The target is an ACB domain-containing protein from jawed vertebrates, possibly a single domain of it: VWFKGESDIFKASVGKVSRFPSNDMMLKFYSYYKQATLGPCNIPRPGFWDAVGKAKWDAWNSLGDMEKEEAMSAYVDEMKLVGSTPTIF

The starting binder is an antibody Fv: VH: EVQLVQSGAEVKKPGSSVKVSCKASGYTFFNYWLHWVRQAPGQGLEWIGYIHSLLDRIKYAQKFQGRVTLTSDKSTSTAYMELSSLRSEDTAVYYCARAERPDRGFDVWGQGTTVTVSS VL: DIQMTQSPSSLSASVGDRVTITCRASEHIRNHLSWYQQKPGKVPKLLIYNANNLAEGVPSRFSGSGSGTDFTLTISSLQPEDVATYYCQHVSSDGATFGQGTRLEIK

A model of the two together, with the target as the first chain:
């Protein structure tokens, strides 16, 4: 049930919610997707100049050692709540 | 500069409620775990619960289940802890603290909020 | 809830001594153990995370060891500024529990 790629919808440099679909929602999907496909965050945190990259990294890193299967389930559960067919992530 | 700044001291009567705020700055608030801890006078540290605002994950220590509510406002980077049905043994300093990961310790602490419950 | 038991409850030692504080978990917690220092009148400060990783800015005389259920905090050469209460903590996605604390004083 995995989808490849990343959505360009994740634009927020500071993660501020503006509207639906919100930056927060996109970051949540991003974090579960990265955890489910690559496992725990294992890359260096982006530098201070990359606010969007830092927000994405922080979201992924915050999942810690969450198992890939749990991340997959969380991603799917979130998709069900928004009532949408998953897009390529 | 990463900071957690809490609301001021409270004096409350038994049976009432208190709501303590914790405003974060210098980091992406909603991407971190925010914990609440209290310390009664002369006593040790006691964990109350956590909230992760992005993931909408909340957990309470069993002792506080049913009396505590953790909330947050992502737009103001502020977390709140509300404790109801206050008793004198709830007199304590209440701290907020952040964690980067679920299994890492709390690297930044708020200054603490003294809550005094007396008749 | 997991219980964390520290030993000793208090101890007194001389400057330069090697100090050891232990922490026992009521069940296996892998390396999900942190240590904190709290000086009188101050907020707690993280010393060690994940059992043996030194937090940023913490002097190298502090170290942690152990896994599973038995953990140790060691101060290799006690300094006057190390007077404090020390707490161990289990923390995971299931929640957190602090030990009861160990008060350290200088003889």
């Amino acid at each position: 049930v995995w989808f490849k790629g990343e959505s360009d919808i994740f634009k927020a440099s500071v993660g501020k919610v503006s509207r639906f679909p919100s930056n927060d929602m996109m970051l949540k999907f991003y974090s579960y997707y990265k955890q489910a496909t690559l496992g725990p965050c294992n890359i260096p945190r982006p530098g201070f100049w990359d606010a969007v990259g830092k927000a994405k990294w922080d979201a992924w890193n915050s999942l810690g050692d969450m198992e890939k299967e749990e991340a997959m389930s969380a991603y799917v559960d979130e998709m069900k709540l928004v009532g949408s067919t998953p897009t390529i992530f | 500069e990463v900071q957690l700044v809490q609301s001021g001291a409270e004096v409350k009567k038994p049976g009432s409620s208190v709501k303590v705020s914790c405003k974060a700055s210098g980091y992406t608030f909603f991407n971190y775990w925010l914990h609440w801890v209290r310390q009664a006078p002369g006593q040790g540290l006691e964990w109350i619960g956590y909230i992760h605002s992005l993931l909408d994950r909340i957990k309470y220590a069993q002792k506080f289940q049913g009396r505590v509510t953790l909330t947050s406002d992502k737009s103001t980077s502020t977390a709140y802890m509300e404790l109801s049905s206050l008793r004198s043994e709830d007199t304590a300093v209440y701290y907020c603290a952040r964690a980067e990961r679920p299994d890492r310790g709390f690297d930044v602490w708020g200054q603490g909020t003294t809550v005094t419950v007396s008749s | 809830d997991i219980q964390m038991t520290q030993s000793p409850s208090s101890l007194s030692a001389s400057v330069g001594d090697r100090v050891t504080i232990t922490c026992r978990a009521s069940e296996h917690i892998r390396n999900h153990l942190s240590w904190y220092q709290q000086k009188p009148g101050k907020v707690p400060k993280l010393l060690i995370y994940n059992a043996n990783n030194l937090a940023e800015g913490v002097p190298s005389r502090f170290s942690g060891s152990g896994s599973g259920t038995d953990f140790t905090l060691t101060i290799s050469s006690l300094q006057p500024e190390d007077v404090a209460t020390y707490y161990c903590q289990h923390v995971s996605s299931d929640g957190a529990t602090f030990g009861q604390g160990t008060r350290l004083e200088i003889k």

Residues are numbered sequentially along each chain, not by an antibody scheme. Every structure and binding outcome here is computed; nothing is measured.

The site is largely helical. One stretch of the target presents Asp24, Leu27, Lys28 and Tyr32. Another runs from Asp58 to Leu63, then through a loop, Gly64 to Glu67, to helical Glu70. The starting antibody meets this surface with its three heavy-chain CDR loops and heavy-chain framework Lys74. Each design is made from and compared with the baseline, meaning the best design so far.

## Design 1: heavy-chain W33T

The short version for W33T, in CDR-H1: binding is predicted to be worse. Heavy-chain Trp33 hydrogen-bonds to the backbone of target Ser62. Threonine can also donate a hydrogen bond, but is probably too short to reach. The mutant cannot be placed reliably on the target, so this remains an inference.

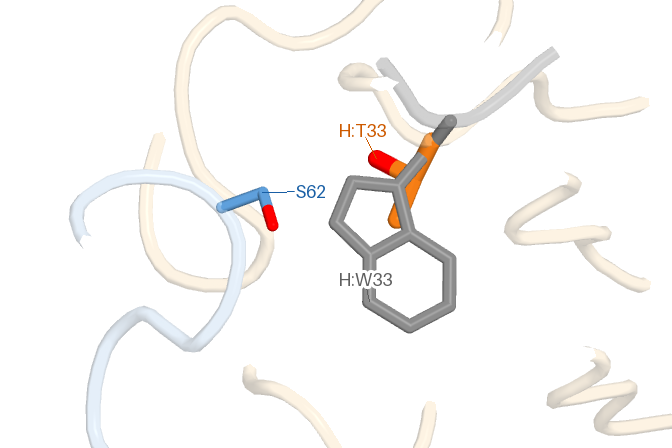
Heavy-chain W33T beside target Ser62, with the old side chain in gray, the new one in orange and the target in blue. Each close-up shows one of several predicted models, with close polar atoms joined by dashes; only those that persist from model to model count as bonds in the text.

## Design 2: heavy-chain L54D

The L54D variant is predicted to lose a great deal of affinity. Heavy-chain Leu54, in CDR-H2, rests against target Asp24, Leu27 and Lys28, and its backbone hydrogen-bonds to that lysine. No trustworthy structure emerges for the mutant, but aspartate would plausibly sacrifice nonpolar contact and bring a negative charge near target Asp24.

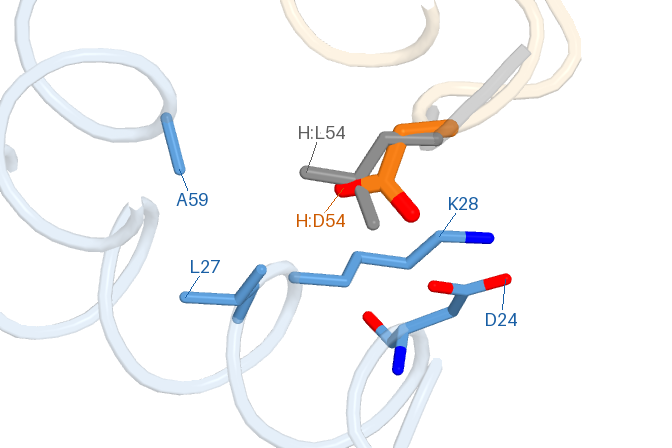
Heavy-chain L54D with target Asp24, Leu27, Lys28 and Ala59.

## Design 3: heavy-chain L54V

In the L54V variant, modelled recognition of the target is poorer. Valine keeps leucine's contact with target Leu27 and Lys28, but loses both the contact with Asp24 and the backbone hydrogen bond. Being hydrophobic seems insufficient here: reach and shape probably matter too.

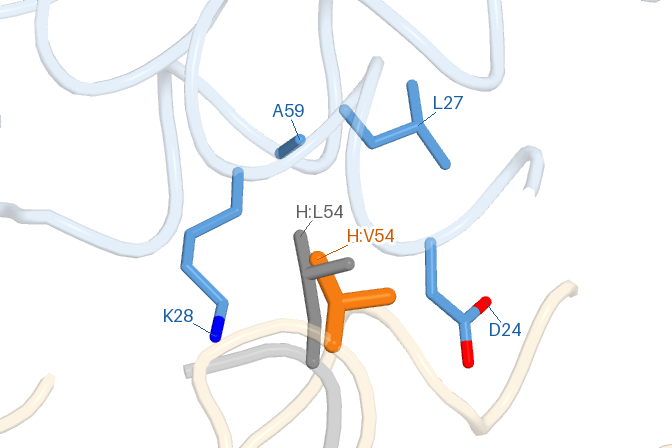
Heavy-chain L54V with target Asp24, Leu27, Lys28 and Ala59.

## Design 4: heavy-chain P102H

The expected effect of P102H, in CDR-H3, is that binding stays about the same. Heavy-chain Pro102 lies against target Leu63. Histidine instead touches target Gly64, hydrogen-bonds to Asp65 and makes a backbone-to-backbone hydrogen bond with Ser62. Light-chain His32 also gains a hydrogen bond to target Asp65. Why these additions bring no net benefit is unclear, and the mutation is not kept.

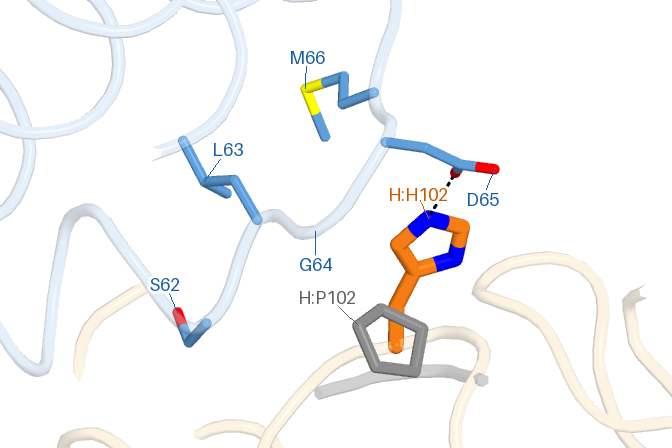
Heavy-chain P102H with target Ser62 through Met66.

## Design 5: heavy-chain Y32E

For Y32E, in CDR-H1, the computed effect is unfavorable for binding. Heavy-chain Tyr32 leans on target Asp58, and glutamate replaces this contact with a pair of nearby negative charges that probably repel. Heavy-chain Arg57 also loses its hydrogen bond to the target's own Tyr32.

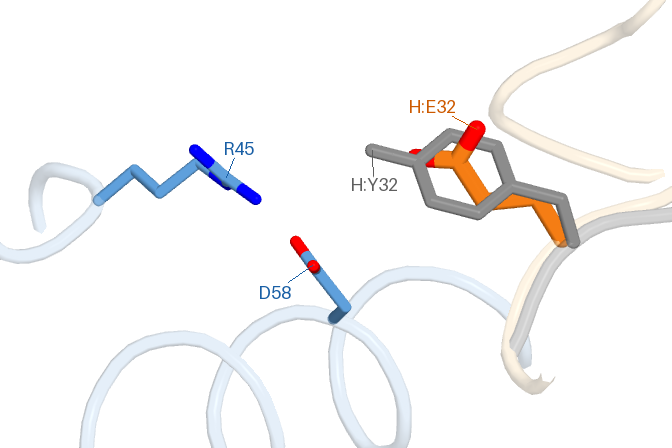
Heavy-chain Y32E with target Arg45 and Asp58.

## Design 6: heavy-chain E100Y

In mutant E100Y, predicted binding is greatly diminished. Heavy-chain Glu100, in CDR-H3, sits against target Asn61 and hydrogen-bonds to it. A bulky ring may not fit there, though the mutant's placement is too uncertain to show this.

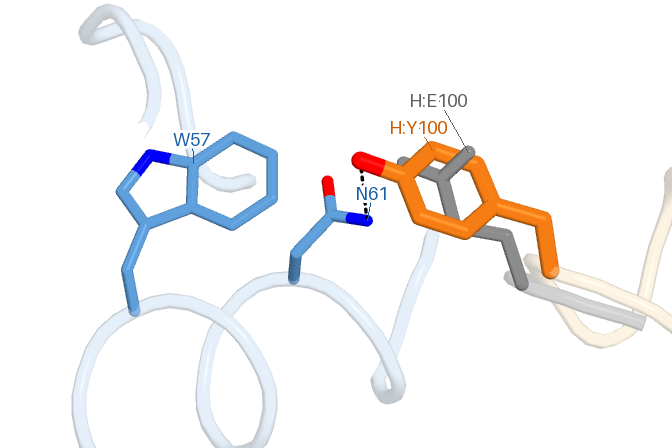
Heavy-chain E100Y with target Trp57 and Asn61.

## Design 7: heavy-chain L54Y

The short version for L54Y: much worse binding is expected. Tyrosine may be too large for the space leucine fills against target Asp24, Leu27 and Lys28. Without a dependable model of the complex, the new contacts are unknown.

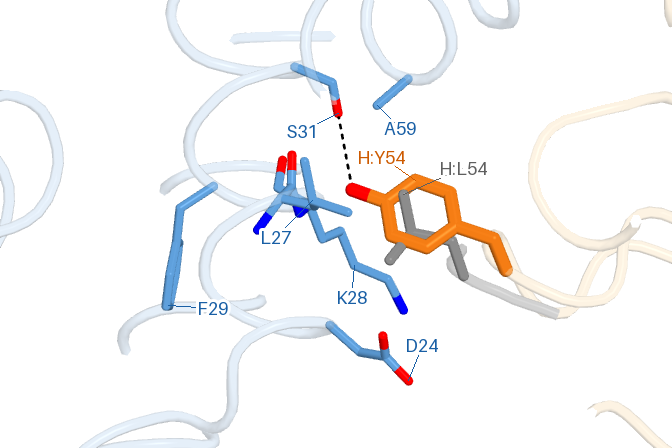
Heavy-chain L54Y with target residues including Asp24, Leu27, Lys28 and Ser31.

## Design 8: heavy-chain R101G

The R101G variant loses predicted affinity. Heavy-chain Arg101, in CDR-H3, hydrogen-bonds to target Asn61 and the Cys41 backbone, and lies along Asn61 and Gly64. Glycine only grazes target Ser62. Heavy-chain Pro102 gains contact with target Gly64, but heavy-chain Arg57 and Glu100 lose their hydrogen bonds to target Tyr32 and Asn61, respectively. Arginine at position 101 may therefore also steady the wider interface.

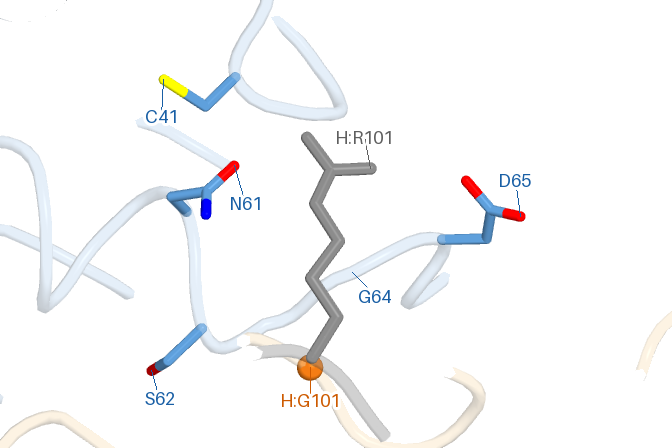
Heavy-chain R101G with target Cys41, Asn61, Ser62, Gly64 and Asp65.

## Design 9: heavy-chain L54K

In the L54K variant, computed recognition is far poorer. Lysine might in principle pair with target Asp24, but it also brings positive charge to leucine's place beside target Leu27 and Lys28. No reliable arrangement emerges; taken with L54D, the result suggests that neither charge suits this position.

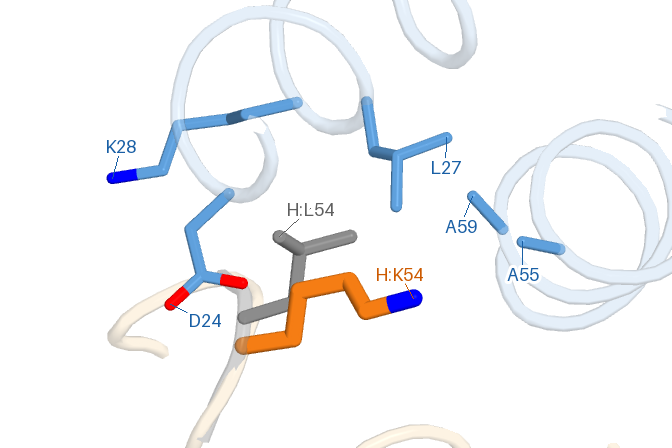
Heavy-chain L54K with target Asp24, Leu27, Lys28, Ala55 and Ala59.

## Design 10: heavy-chain E100T

The predicted effect of E100T is that binding gets neither stronger nor weaker. Threonine gives up the hydrogen bond to target Asn61 and merely brushes Asn61 and Ser62. That bond thus looks dispensable, which points to bulk as the trouble with E100Y. The starting antibody remains the baseline.

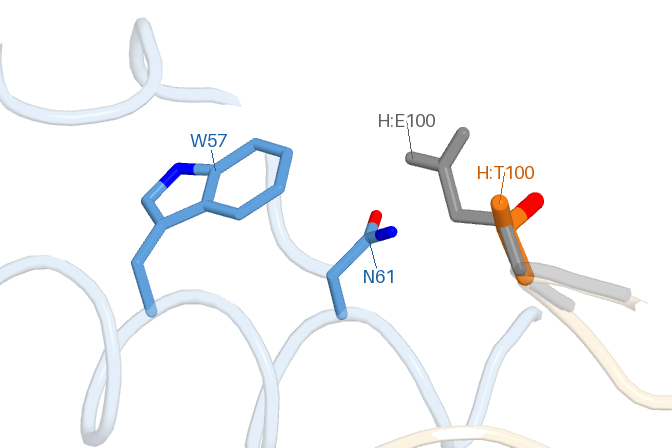
Heavy-chain E100T with target Trp57 and Asn61.

## Design 11: heavy-chain P102I

For P102I, the computed effect is favorable for binding. In place of proline's contact with target Leu63, isoleucine makes a backbone-to-backbone hydrogen bond with Ser62. Unlike proline, it has a backbone NH to donate, but histidine forms a bond of this kind too, without benefit.

The difference may lie next door, where heavy-chain Asp103 now touches target Gly64 and hydrogen-bonds to the Asp65 backbone. Meanwhile heavy-chain Leu55 leaves target Leu63 and takes over the packing against target Lys28 from heavy-chain Leu54. This design becomes the baseline.

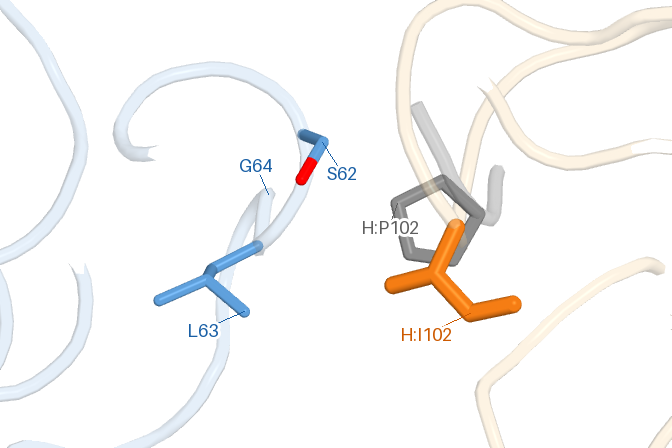
Heavy-chain P102I with target Ser62, Leu63 and Gly64.

## Design 12: light-chain H32K

In mutant H32K, modelled binding is diminished. In the baseline, light-chain His32, in CDR-L1, hydrogen-bonds to target Asp65. Lysine makes a salt bridge instead, but heavy-chain Asp103 no longer packs against target Gly64 and Asp65, and light-chain Arg30 loses its salt bridge to target Glu67. The new ion pair apparently does not repay these losses.

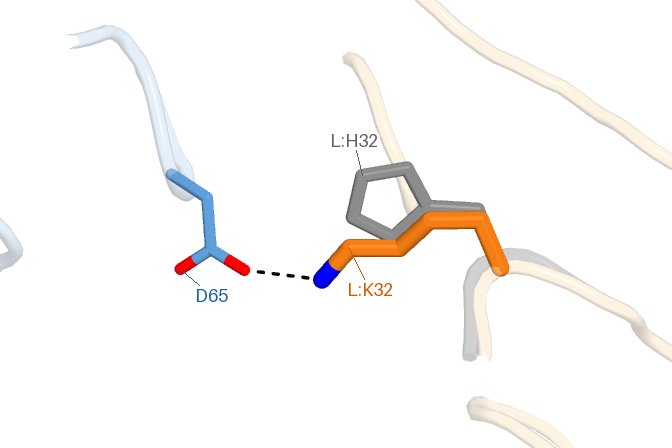
Light-chain H32K with target Asp65.

## Design 13: heavy-chain R57F

The short version for R57F, in CDR-H2: predicted binding is far worse. Heavy-chain Arg57 hydrogen-bonds to target Tyr32 and forms a salt bridge with Glu70. Phenylalanine settles against target Tyr32 and Met66 but can make neither polar interaction. Packing also shifts elsewhere, yet the loss of arginine's polar interactions is the likeliest cause.

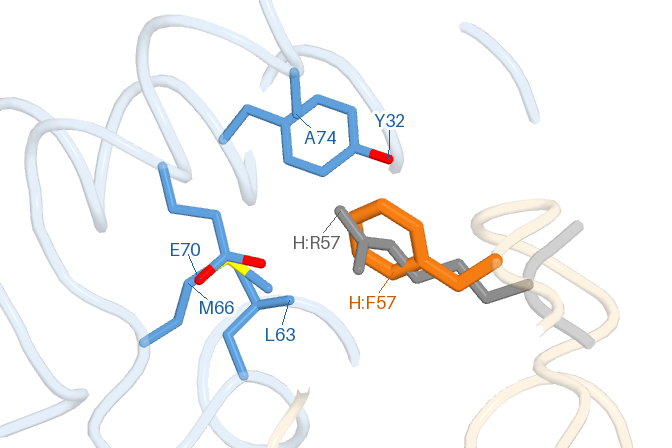
Heavy-chain R57F with target Tyr32, Leu63, Met66, Glu70 and Ala74.

## Design 14: heavy-chain L54F

The L54F variant is expected to lose affinity. Leucine now contacts target Asp24 and Leu27; phenylalanine adds Lys28 and Ala59, and light-chain Ser93 gains a hydrogen bond to target Glu70. However, heavy-chain Phe30 comes off target Leu27, and heavy-chain Asn31 loses its hold on target Ala55 and Ala59. The ring may win its contacts by displacing CDR-H1.

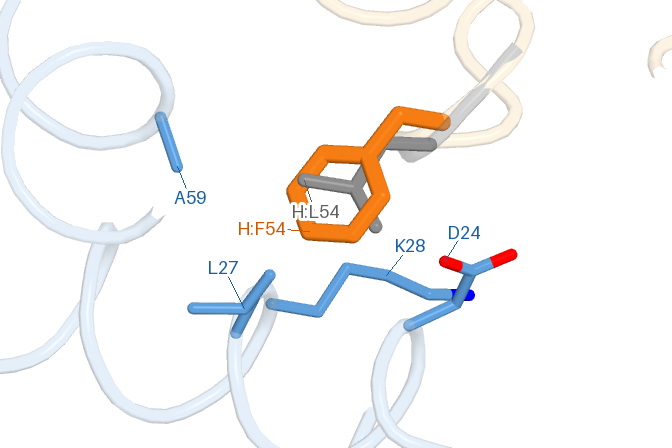
Heavy-chain L54F with target Asp24, Leu27, Lys28 and Ala59.

## Design 15: light-chain D94Y

In the D94Y variant, predicted recognition is better. Light-chain Asp94, in CDR-L3, has no consistent contact with the target, whereas tyrosine lies against target Glu70 and hydrogen-bonds to it. A long, neutral donor plausibly suits this carboxylate better than another acid does.

Heavy-chain Leu55 also regains target Leu63 and adds a backbone hydrogen bond to target Tyr32. The gain comes even though heavy-chain Phe30 and Asn31 lose contacts and heavy-chain Asp56 nears the like charge of target Glu78. The baseline now carries both P102I and D94Y.

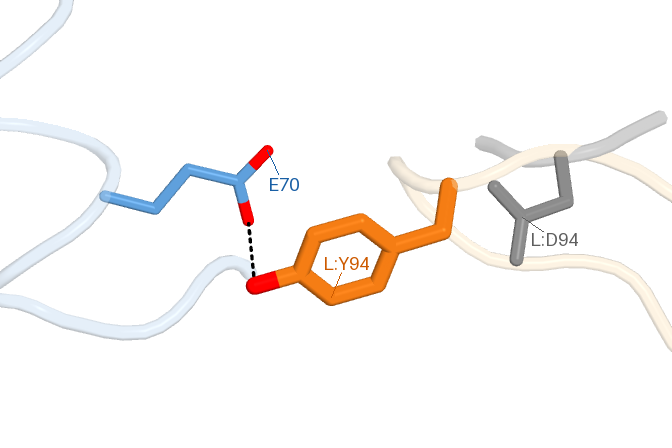
Light-chain D94Y with target Glu70.

## Design 16: light-chain H32Y

The expected effect of H32Y is that binding gets weaker. Light-chain His32 both touches target Asp65 and hydrogen-bonds to it. Tyrosine keeps the packing but not the bond, perhaps because its hydroxyl sits too far out.

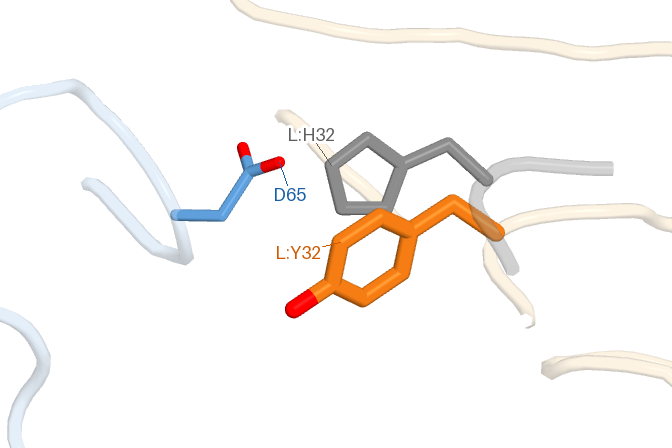
Light-chain H32Y with target Asp65.

## The resulting antibody

The best design combines heavy-chain P102I with light-chain D94Y: VH: EVQLVQSGAEVKKPGSSVKVSCKASGYTFFNYWLHWVRQAPGQGLEWIGYIHSLLDRIKYAQKFQGRVTLTSDKSTSTAYMELSSLRSEDTAVYYCARAERIDRGFDVWGQGTTVTVSS VL: DIQMTQSPSSLSASVGDRVTITCRASEHIRNHLSWYQQKPGKVPKLLIYNANNLAEGVPSRFSGSGSGTDFTLTISSLQPEDVATYYCQHVSSYGATFGQGTRLEIK

It is predicted to bind far better than the starting antibody, although confidence in its modelled interface is only moderate.

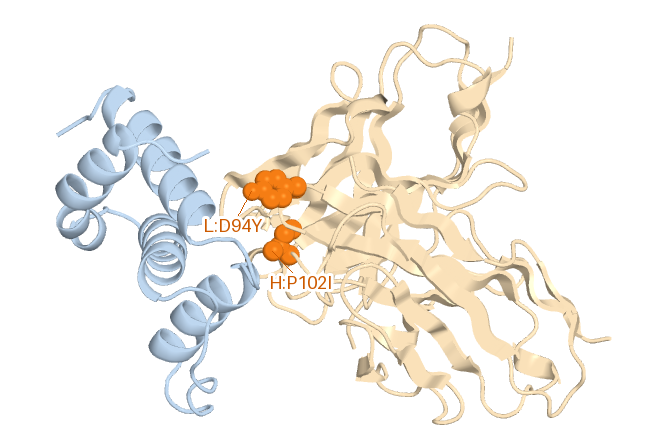
The whole final complex, with the target in pale blue, the binder in pale orange, and the heavy-chain P102I and light-chain D94Y side chains as orange spheres.

## What this target wants

The predictions favor a binder that surrounds target Ser62 with hydrogen bonds, here from heavy-chain Trp33, His52 and the Ile102 backbone. Isoleucine is preferred to proline or histidine at that last position, beside a long heavy-chain Arg101 lying along target Asn61 and Gly64. Around target Leu27, Lys28 and Tyr32, the interface rests on medium-sized aliphatic side chains, heavy-chain Leu54 and Leu55, flanked by salt bridges from heavy-chain Asp56 to target Lys28 and heavy-chain Lys74 to target Asp24.

The acidic stretch is best matched by well-placed donors and positive charges: light-chain His32 for target Asp65, light-chain Arg30 for target Glu67, and heavy-chain Arg57 with light-chain Ser93 and Tyr94 for target Glu70.

In the heavy chain, the predictions disfavor charged, aromatic or shorter residues at 54, an acid at 32, a large ring at 100, phenylalanine for Arg57, and trimming Trp33 or Arg101. In the light chain, neither lysine nor tyrosine matches His32. Throughout, a new contact has to be weighed against those it displaces.